Biochemist: The target is the transcription antitermination protein NusB from a Chloroflexota bacterium.

Target sequence: MAGARRKARRIALEALFEAEFGQRTALATLERVLADEPDAATRDHARELVAAVVRQRDVIDARIELLAPRYAVVQLARIDRTLLRLALGELLHSPTTPARVAISEWVELARSYSGEPARRLLNGVLGRVVREAAGSAGIRPDEGHG

Starting antibody Fv: VH: QVQLQQPGTDLVKPGASVKLSCKASGYTFTDYYMHWVKQRPGQGLEWIGNIFPGNGNINQNEKFKNKATLTVDKSSSTAYMHLSSLTSEDSAVYYCAIEEDFNFYWGQGTTLTVSS VL: DIVMTQSQKFMSTSVGDRVSVTCKASQNLYVYVAWYQQKPGQSPKALIYSASNRHSGVPDRFTGSGSGTDFTLTISDVQSEDLTEYFCEQQFSKSATFGGGTKLEIK

Folding the sequences together gives this model.
Amino acid sequence: MAGARRKARRIALEALFEAEFGQRTALATLERVLADEPDAATRDHARELVAAVVRQRDVIDARIELLAPRYAVVQLARIDRTLLRLALGELLHSPTTPARVAISEWVELARSYSGEPARRLLNGVLGRVVREAAGSAGIRPDEGHG
Amino acid sequence: QVQLQQPGTDLVKPGASVKLSCKASGYTFTDYYMHWVKQRPGQGLEWIGNIFPGNGNINQNEKFKNKATLTVDKSSSTAYMHLSSLTSEDSAVYYCAIEEDFNFYWGQGTTLTVSS
Amino acid sequence: DIVMTQSQKFMSTSVGDRVSVTCKASQNLYVYVAWYQQKPGQSPKALIYSASNRHSGVPDRFTGSGSGTDFTLTISDVQSEDLTEYFCEQQFSKSATFGGGTKLEIK
Repeated sequence: MAGARRKARRIALEALFEAEFGQRTALATLERVLADEPDAATRDHARELVAAVVRQRDVIDARIELLAPRYAVVQLARIDRTLLRLALGELLHSPTTPARVAISEWVELARSYSGEPARRLLNGVLGRVVREAAGSAGIRPDEGHG
Repeated sequence: QVQLQQPGTDLVKPGASVKLSCKASGYTFTDYYMHWVKQRPGQGLEWIGNIFPGNGNINQNEKFKNKATLTVDKSSSTAYMHLSSLTSEDSAVYYCAIEEDFNFYWGQGTTLTVSS
Repeated sequence: DIVMTQSQKFMSTSVGDRVSVTCKASQNLYVYVAWYQQKPGQSPKALIYSASNRHSGVPDRFTGSGSGTDFTLTISDVQSEDLTEYFCEQQFSKSATFGGGTKLEIK
């Protein structure tokens, strides 16, 4: 499960970033990559990650601008904004993932794919998400029953 | 928690216009897409469009481009849909809904009747 | 434009049976289809997303399957409360498109 989610994050990042340069939609690009992925848990998690960004782009971008007001999303390098969108998408829309695990994984991907400035950016932004989530409630399904 | 309040019914004459409302509470209005969906008796659900109140971005079904106009009033946490040039084909239940986690949280719907 | 077709408007079944509701898309949607249940006088309730993923609180007797252009909602061990209407929806594009609905009726 942890290994499947780690691999899914890498697949989601590569697919969404490739879609920035291609003529296919992000979901079509992802499905091409997933055609060779045998593990269902990896496929399912990668789909959740990319679909969250595709469907909720305005929600996610608005949150980035609140959390990092010195950086307009359009001014970020493409890889850095892809990393932020995916990381926030997971934290906001996948509540079953432990936040500390997700942040650690995305921060490491930022270092590997972009570099130390991106790692620091994600660490600062995502750390703020955790602090603010402790003090506020967004829209969530009632989880107590089901 | 989350509530989307819609008037239960509205009765209008052909050729008129109407402004349907959806008052939101229990969440941060500017943080989620607001969707509008039409349902005629004996027919399925028909997506009209959405608006993101945080930046005003609208996505709309081309079929409704000249029929429906989507707006929001952030100060009252209320979304509006203006329907113009009403005909009997506009008689339907109209839902507002917010989208989160691949799911919609629906209002109760407004039954619009266009009758002379 | 993506068109979602539910060719059967009505289907007859009995409590305890297994029934399958079908939905056909006008283009490859991979797995990006959802299923909804709507009881009379109520708003739709989500059952399935991404073709086969059950929403929280949805009974195990509801199973989604399919990919590409052909999608199926299967209800095993049909209960009396399941005799209502079901809609598919495409979630592949930023617009939403619903099928015309299939109403399950007592045989």

Structural biologist: Every structure and binding effect here is inferred by computation, not observed.

Biochemist: Numbering each chain sequentially, what's the likely effect of H:p.Phe52Tyr with L:p.Lys94Glu?

Structural biologist: Likely a loss in binding. Among target residues, which I leave unprefixed, H:Tyr52 covers Asp58, Val59 and Ala62 just as phenylalanine does. L:Glu94 only grazes Val54. Nearby, H:Asn55's hydrogen bond to Asp58 and H:Tyr33's to its backbone disappear. The starting sequence remains the working design.

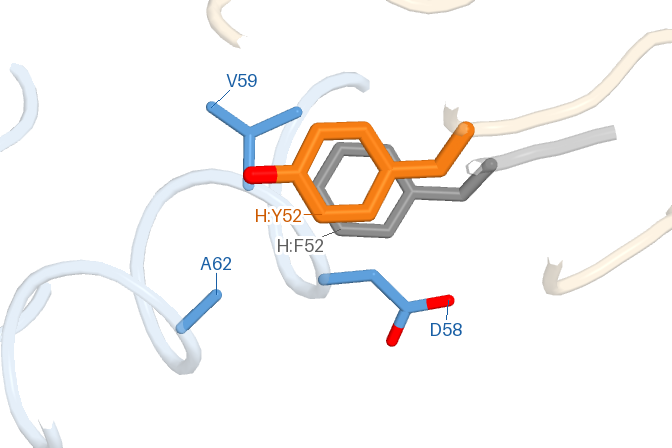
H:p.Phe52Tyr beside Asp58, Val59 and Ala62, with the old side chain gray, the new orange and target residues blue. These views use one predicted model apiece and draw its polar contacts as dashes; the text counts only contacts that most of the models share.

Biochemist: Weaker or stronger: the binder with H:p.Glu99Asp and H:p.Asp101Gly?

Structural biologist: Predicted weaker. In CDR-H3, the shorter H:Asp99 keeps the salt bridge to Arg55. Glycine trades H:Asp101's hydrogen bond and packing with His93 for a backbone bond to Arg55, and H:Phe102 slips off that arginine. Either change could be responsible.

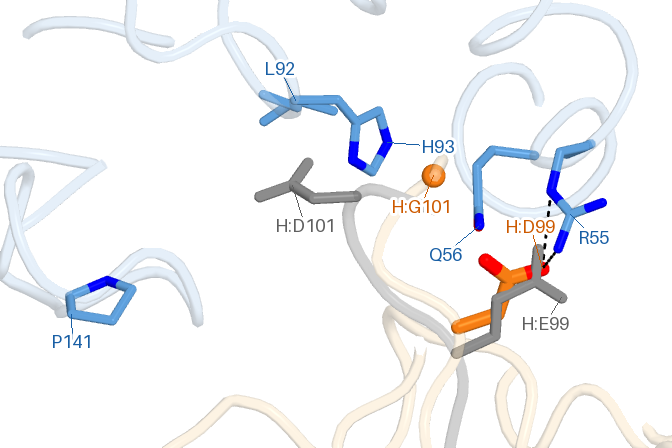
H:p.Glu99Asp and H:p.Asp101Gly with Arg55, Gln56 and His93.

Biochemist: Is the effect of H:p.Asp101Ala with H:p.Tyr105Ser on affinity positive, negative or null?

Structural biologist: Negative, as modelled. Alanine likewise gives up His93 for a backbone bond to Arg55, while neither residue at H:105 holds a contact. The binder shifts, loosening the hydrogen bonds around Asp58.

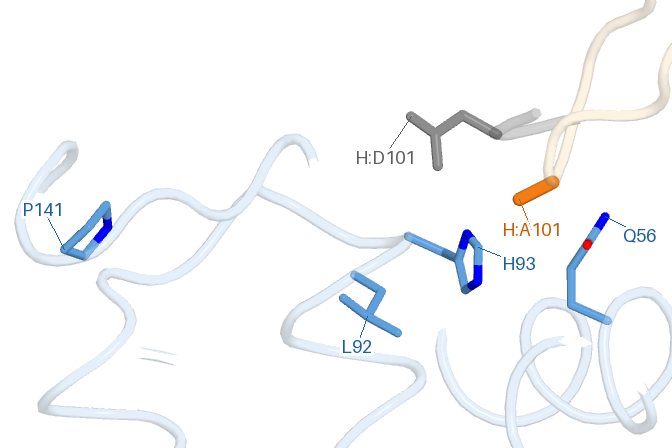
H:p.Asp101Ala near Gln56, Leu92 and His93.

Biochemist: Sort H:p.Glu99Asp with H:p.Glu100Arg: stronger binder, weaker binder or no change.

Structural biologist: A much weaker predicted binder. H:Glu99 originally pairs with Arg55, and H:Glu100 rests against Ile139. The variant cannot be placed reliably, so I can only suspect that added positive charge is unwelcome near Arg55.

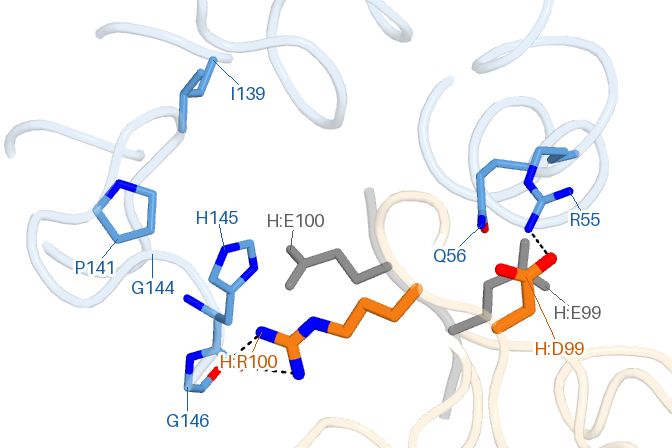
H:p.Glu99Asp and H:p.Glu100Arg with Arg55, Gln56 and Ile139.

Biochemist: What's the likely effect of H:p.Tyr27Gln with L:p.Tyr49Glu?

Structural biologist: Likely no real change. Framework residue L:49 exchanges a glancing touch on Glu48 for a salt bridge to Arg55. H:27 loses its faint contact with Ile139, and H:Tyr32 leaves that residue too as the binder shifts. Gains and losses may cancel, and neither change is kept.

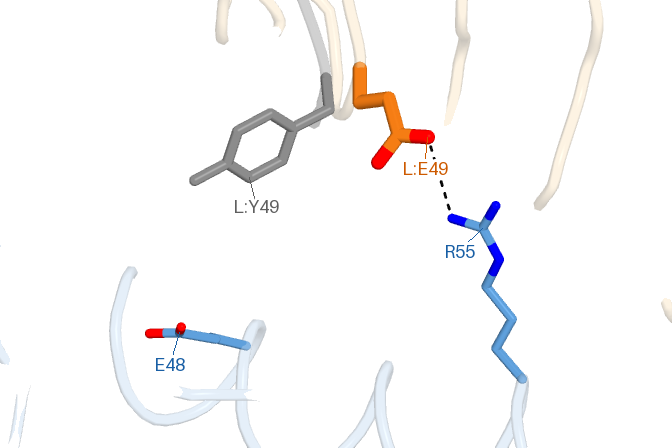
L:p.Tyr49Glu with Glu48 and Arg55.

Biochemist: Does L:p.Asn53Lys make the binder weaker or stronger?

Structural biologist: Stronger, by prediction. The CDR-L2 asparagine has no lasting contact, whereas the longer, positive lysine forms a salt bridge with Asp44 on a target helix. That plausibly explains the gain, and L:Lys53 joins the working design.

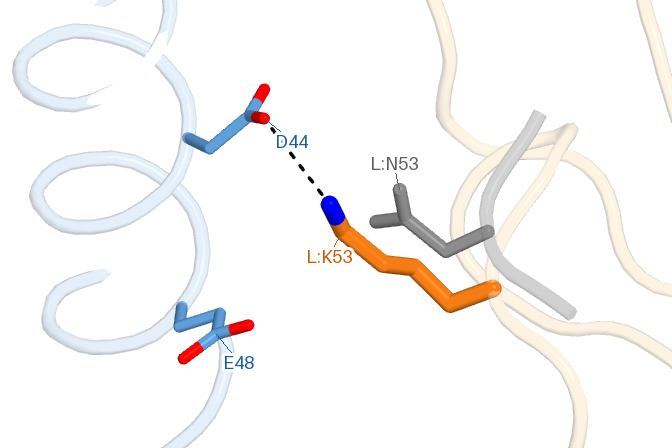
L:p.Asn53Lys with Asp44 and Glu48.

Biochemist: Positive, negative or null for H:p.Asp31Asn with L:p.Lys94Glu?

Structural biologist: Positive for computed affinity. H:31 just brushes Val59 either way. Unlike the unengaged lysine, L:Glu94 lies against Gln23 and hydrogen-bonds to its backbone. Its CDR-L3 neighbours join in: L:Gln91 and L:Ser93 bond to Gln23 through backbone contacts, and L:Phe92 reaches Arg24. Both changes are carried forward. The glutamate can't take sole credit, and it also appears in the first round's loss, so context may matter.

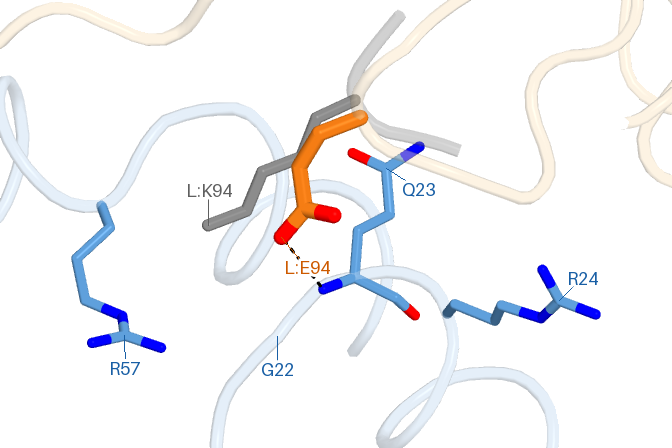
L:p.Lys94Glu with Gly22, Gln23, Arg24 and Arg57.

Biochemist: Which bin for L:p.Phe92Val: stronger, weaker or unchanged?

Structural biologist: Weaker, in the prediction. The phenyl ring spans Arg24, Leu27 and Ala28. Valine keeps Arg24 and adds a backbone bond to Gln23, but seems too small to cover the hydrophobic pair. L:Ser93 also leaves Arg24.

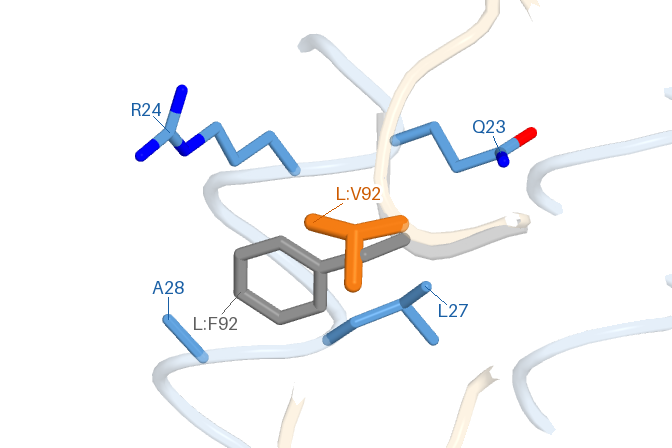
L:p.Phe92Val with Gln23, Arg24, Leu27 and Ala28.

Biochemist: What's the likely effect of H:p.Phe52Tyr with L:p.Ser93Asn?

Structural biologist: Likely a large loss. H:Tyr52 again preserves phenylalanine's contacts, but L:Asn93 abandons serine's partners, Gln23 and Arg24, for a backbone bond to Arg55. Packing of H:Tyr33 on Gln56 and H:Asn57 on Asp58 also goes. Both chains are disturbed, and I can't apportion the blame.

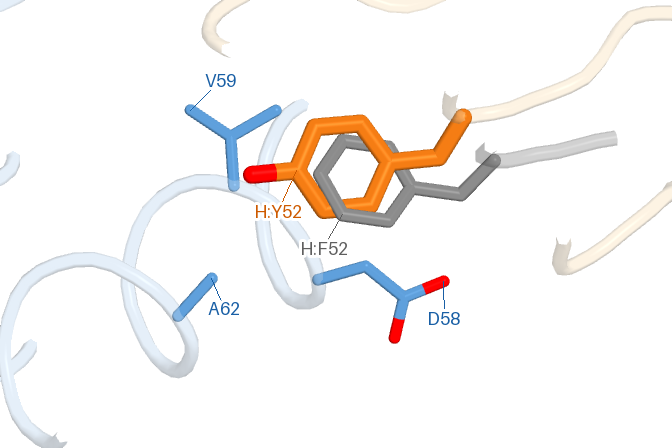
H:p.Phe52Tyr with Asp58, Val59 and Ala62.

Biochemist: Weaker or stronger with H:p.Asp101Gly and L:p.Tyr30Asp?

Structural biologist: Predicted far weaker. Glycine loses the His93 hydrogen bond. In CDR-L1, tyrosine rests on Glu31, while aspartate makes no stable contact, perhaps because like charges repel. The binder moves, gaining light-chain contacts with Arg55 but losing H:Phe102's packing on Ala51 and Arg55, and L:Tyr32's on Glu31.

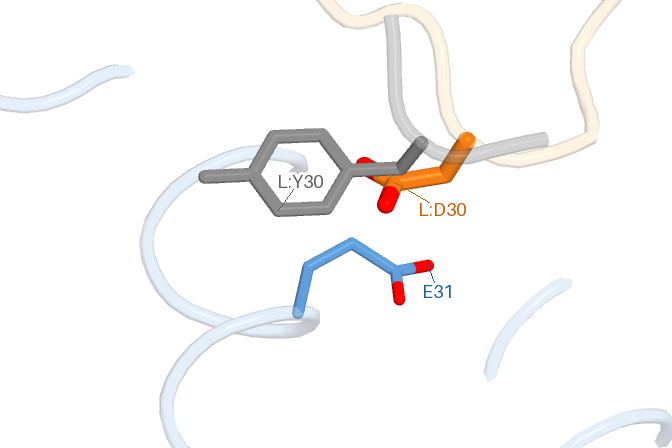
L:p.Tyr30Asp with Glu31.

Biochemist: Is the effect of H:p.Tyr33Glu positive, negative or null?

Structural biologist: Strongly negative, as computed. This CDR-H1 tyrosine lies against Gln56, Asp58 and Val59, hydrogen-bonding to Asp58's side chain and backbone. No trustworthy binding arrangement emerges with glutamate. Presumably removing the ring and putting an acid beside Asp58 both hurt.

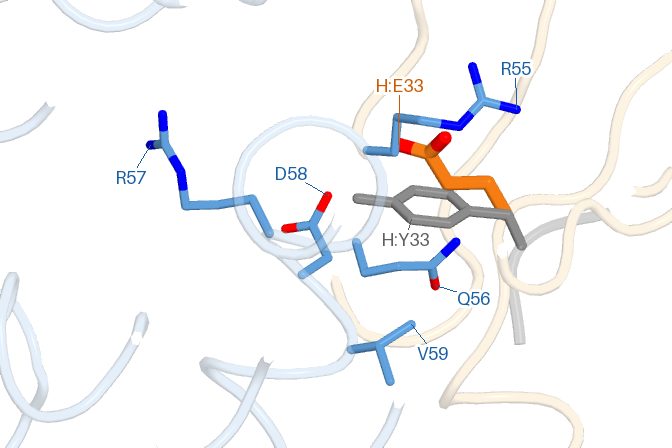
H:p.Tyr33Glu, overlaid on the earlier design's pose, with the target stretch from Arg55 to Val59.

Biochemist: Sort H:p.Glu100Arg with L:p.Phe92Val: stronger, weaker or no change.

Structural biologist: A weaker modelled binder. H:100 now has no persistent contact as either residue. L:Val92 merely skims Gln23, Arg24 and Leu27 in place of the ring's packing, and L:Ser93 loses Arg24. Valine alone already brings a predicted loss, so arginine needn't be the cause.

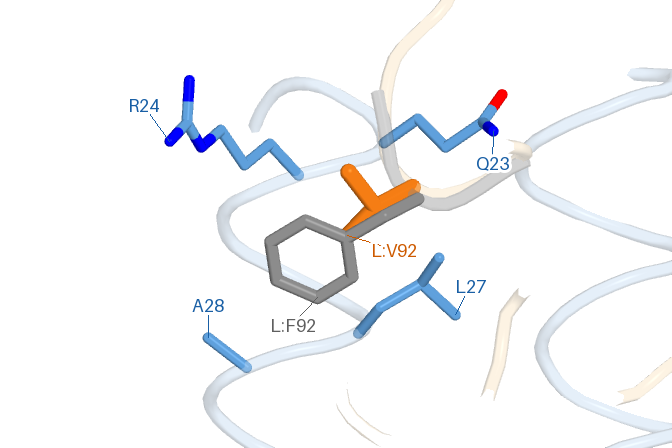
L:p.Phe92Val with Gln23, Arg24, Leu27 and Ala28.

Biochemist: What's the likely effect of L:p.Ser93Trp?

Structural biologist: Likely a loss. Tryptophan settles on Thr25, replacing serine's contacts with Gln23 and Arg24. The binder shifts, and L:Gln91, L:Phe92 and L:Glu94 also lose contacts with that pair. A small residue probably lets the loop sit close.

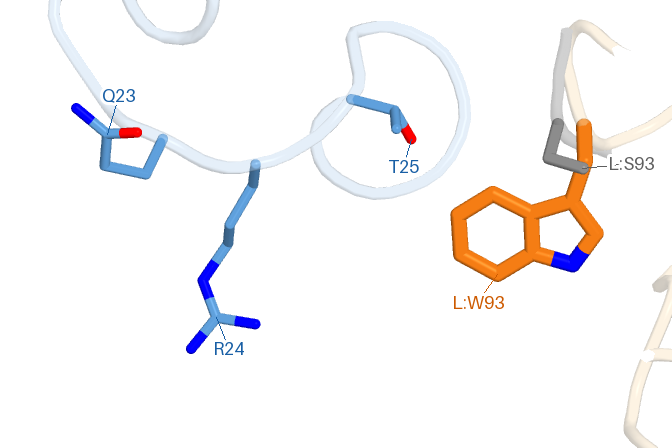
L:p.Ser93Trp with Gln23, Arg24 and Thr25.

Biochemist: Weaker or stronger: the binder with H:p.Tyr33Met?

Structural biologist: Expected to be weaker. Methionine retains only Val59, losing Gln56 and the Asp58 packing and hydrogen bonds. The binder repositions, and CDR-L3 loses contacts with Gln23 and Arg24. Hydrophobicity alone apparently can't replace a ring bearing a hydroxyl.

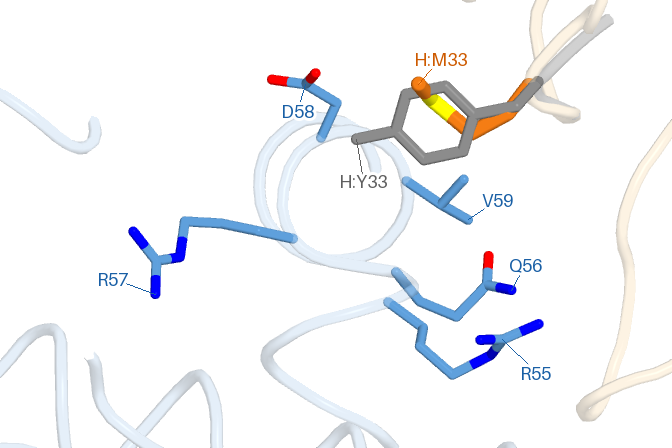
H:p.Tyr33Met with the target stretch from Arg55 to Val59.

Biochemist: Positive, negative or null for H:p.Asn57Lys with L:p.Phe92Val?

Structural biologist: Strongly negative for predicted affinity. H:Lys57 turns asparagine's hydrogen bond with Asp58 into a salt bridge, while L:Val92 holds only Leu27. The binder shifts, with CDR-H3 reaching Arg140, but H:Phe52 leaves Asp58, and H:Tyr33 loses Gln56 and the Asp58 backbone. New salt bridges don't seem to repay that disruption.

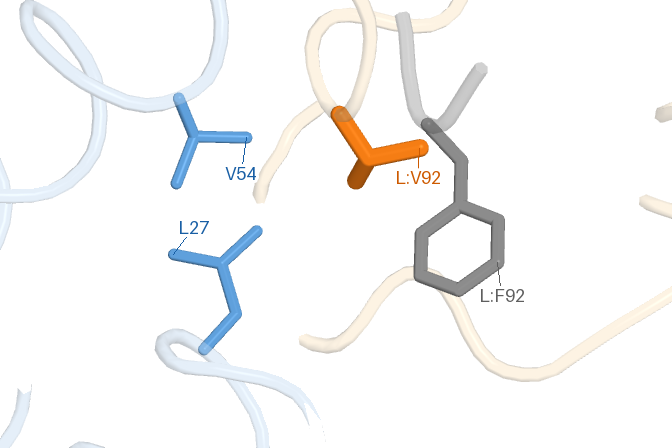
L:p.Phe92Val with Leu27 and Val54, the old binder overlaid on the new pose.

Biochemist: Which design is best overall?

Structural biologist: The one carrying L:p.Asn53Lys, H:p.Asp31Asn and L:p.Lys94Glu. It is predicted to bind far better than the start, with a confidently modelled interface.

Its sequence: VH: QVQLQQPGTDLVKPGASVKLSCKASGYTFTNYYMHWVKQRPGQGLEWIGNIFPGNGNINQNEKFKNKATLTVDKSSSTAYMHLSSLTSEDSAVYYCAIEEDFNFYWGQGTTLTVSS VL: DIVMTQSQKFMSTSVGDRVSVTCKASQNLYVYVAWYQQKPGQSPKALIYSASKRHSGVPDRFTGSGSGTDFTLTISDVQSEDLTEYFCEQQFSESATFGGGTKLEIK

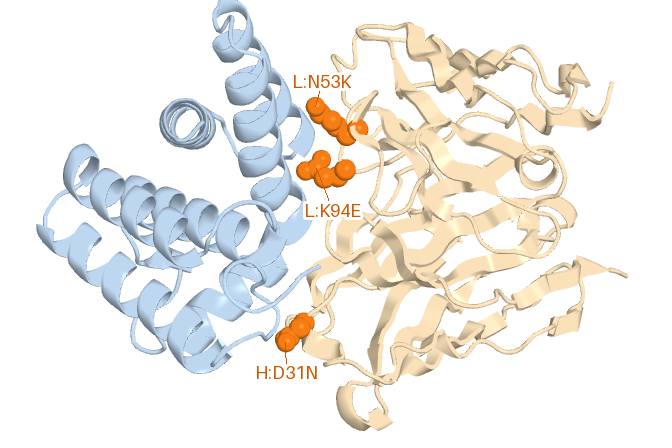
The final complex, with the target pale blue, the binder pale orange and side chains differing from the start as orange spheres.

Biochemist: What does this target want from a binder?

Structural biologist: Around Asp58 and Val59, the predictions favor aromatic packing with neutral hydrogen-bond donors: H:Tyr33, supported by H:Phe52, H:Asn55 and H:Asn57. The best design meets Arg55 with acidic H:Glu99 and aromatic H:Phe102, His93 with H:Asp101, and Glu31 with L:Tyr30 and L:Tyr32. Asp44 favors a positive partner, L:Lys53. The helix from Gln23 to Ala28 suits a ring at L:92 and a small residue at L:93, with L:Glu94 alongside.

The predictions disfavor glutamate or methionine at H:33, valine at L:92 and tryptophan at L:93. Tyrosine at H:52, a shortened H:101 and an acid at L:30 are also suspect, though seen only in paired changes. New charge pairs look most useful where they leave the existing packing intact.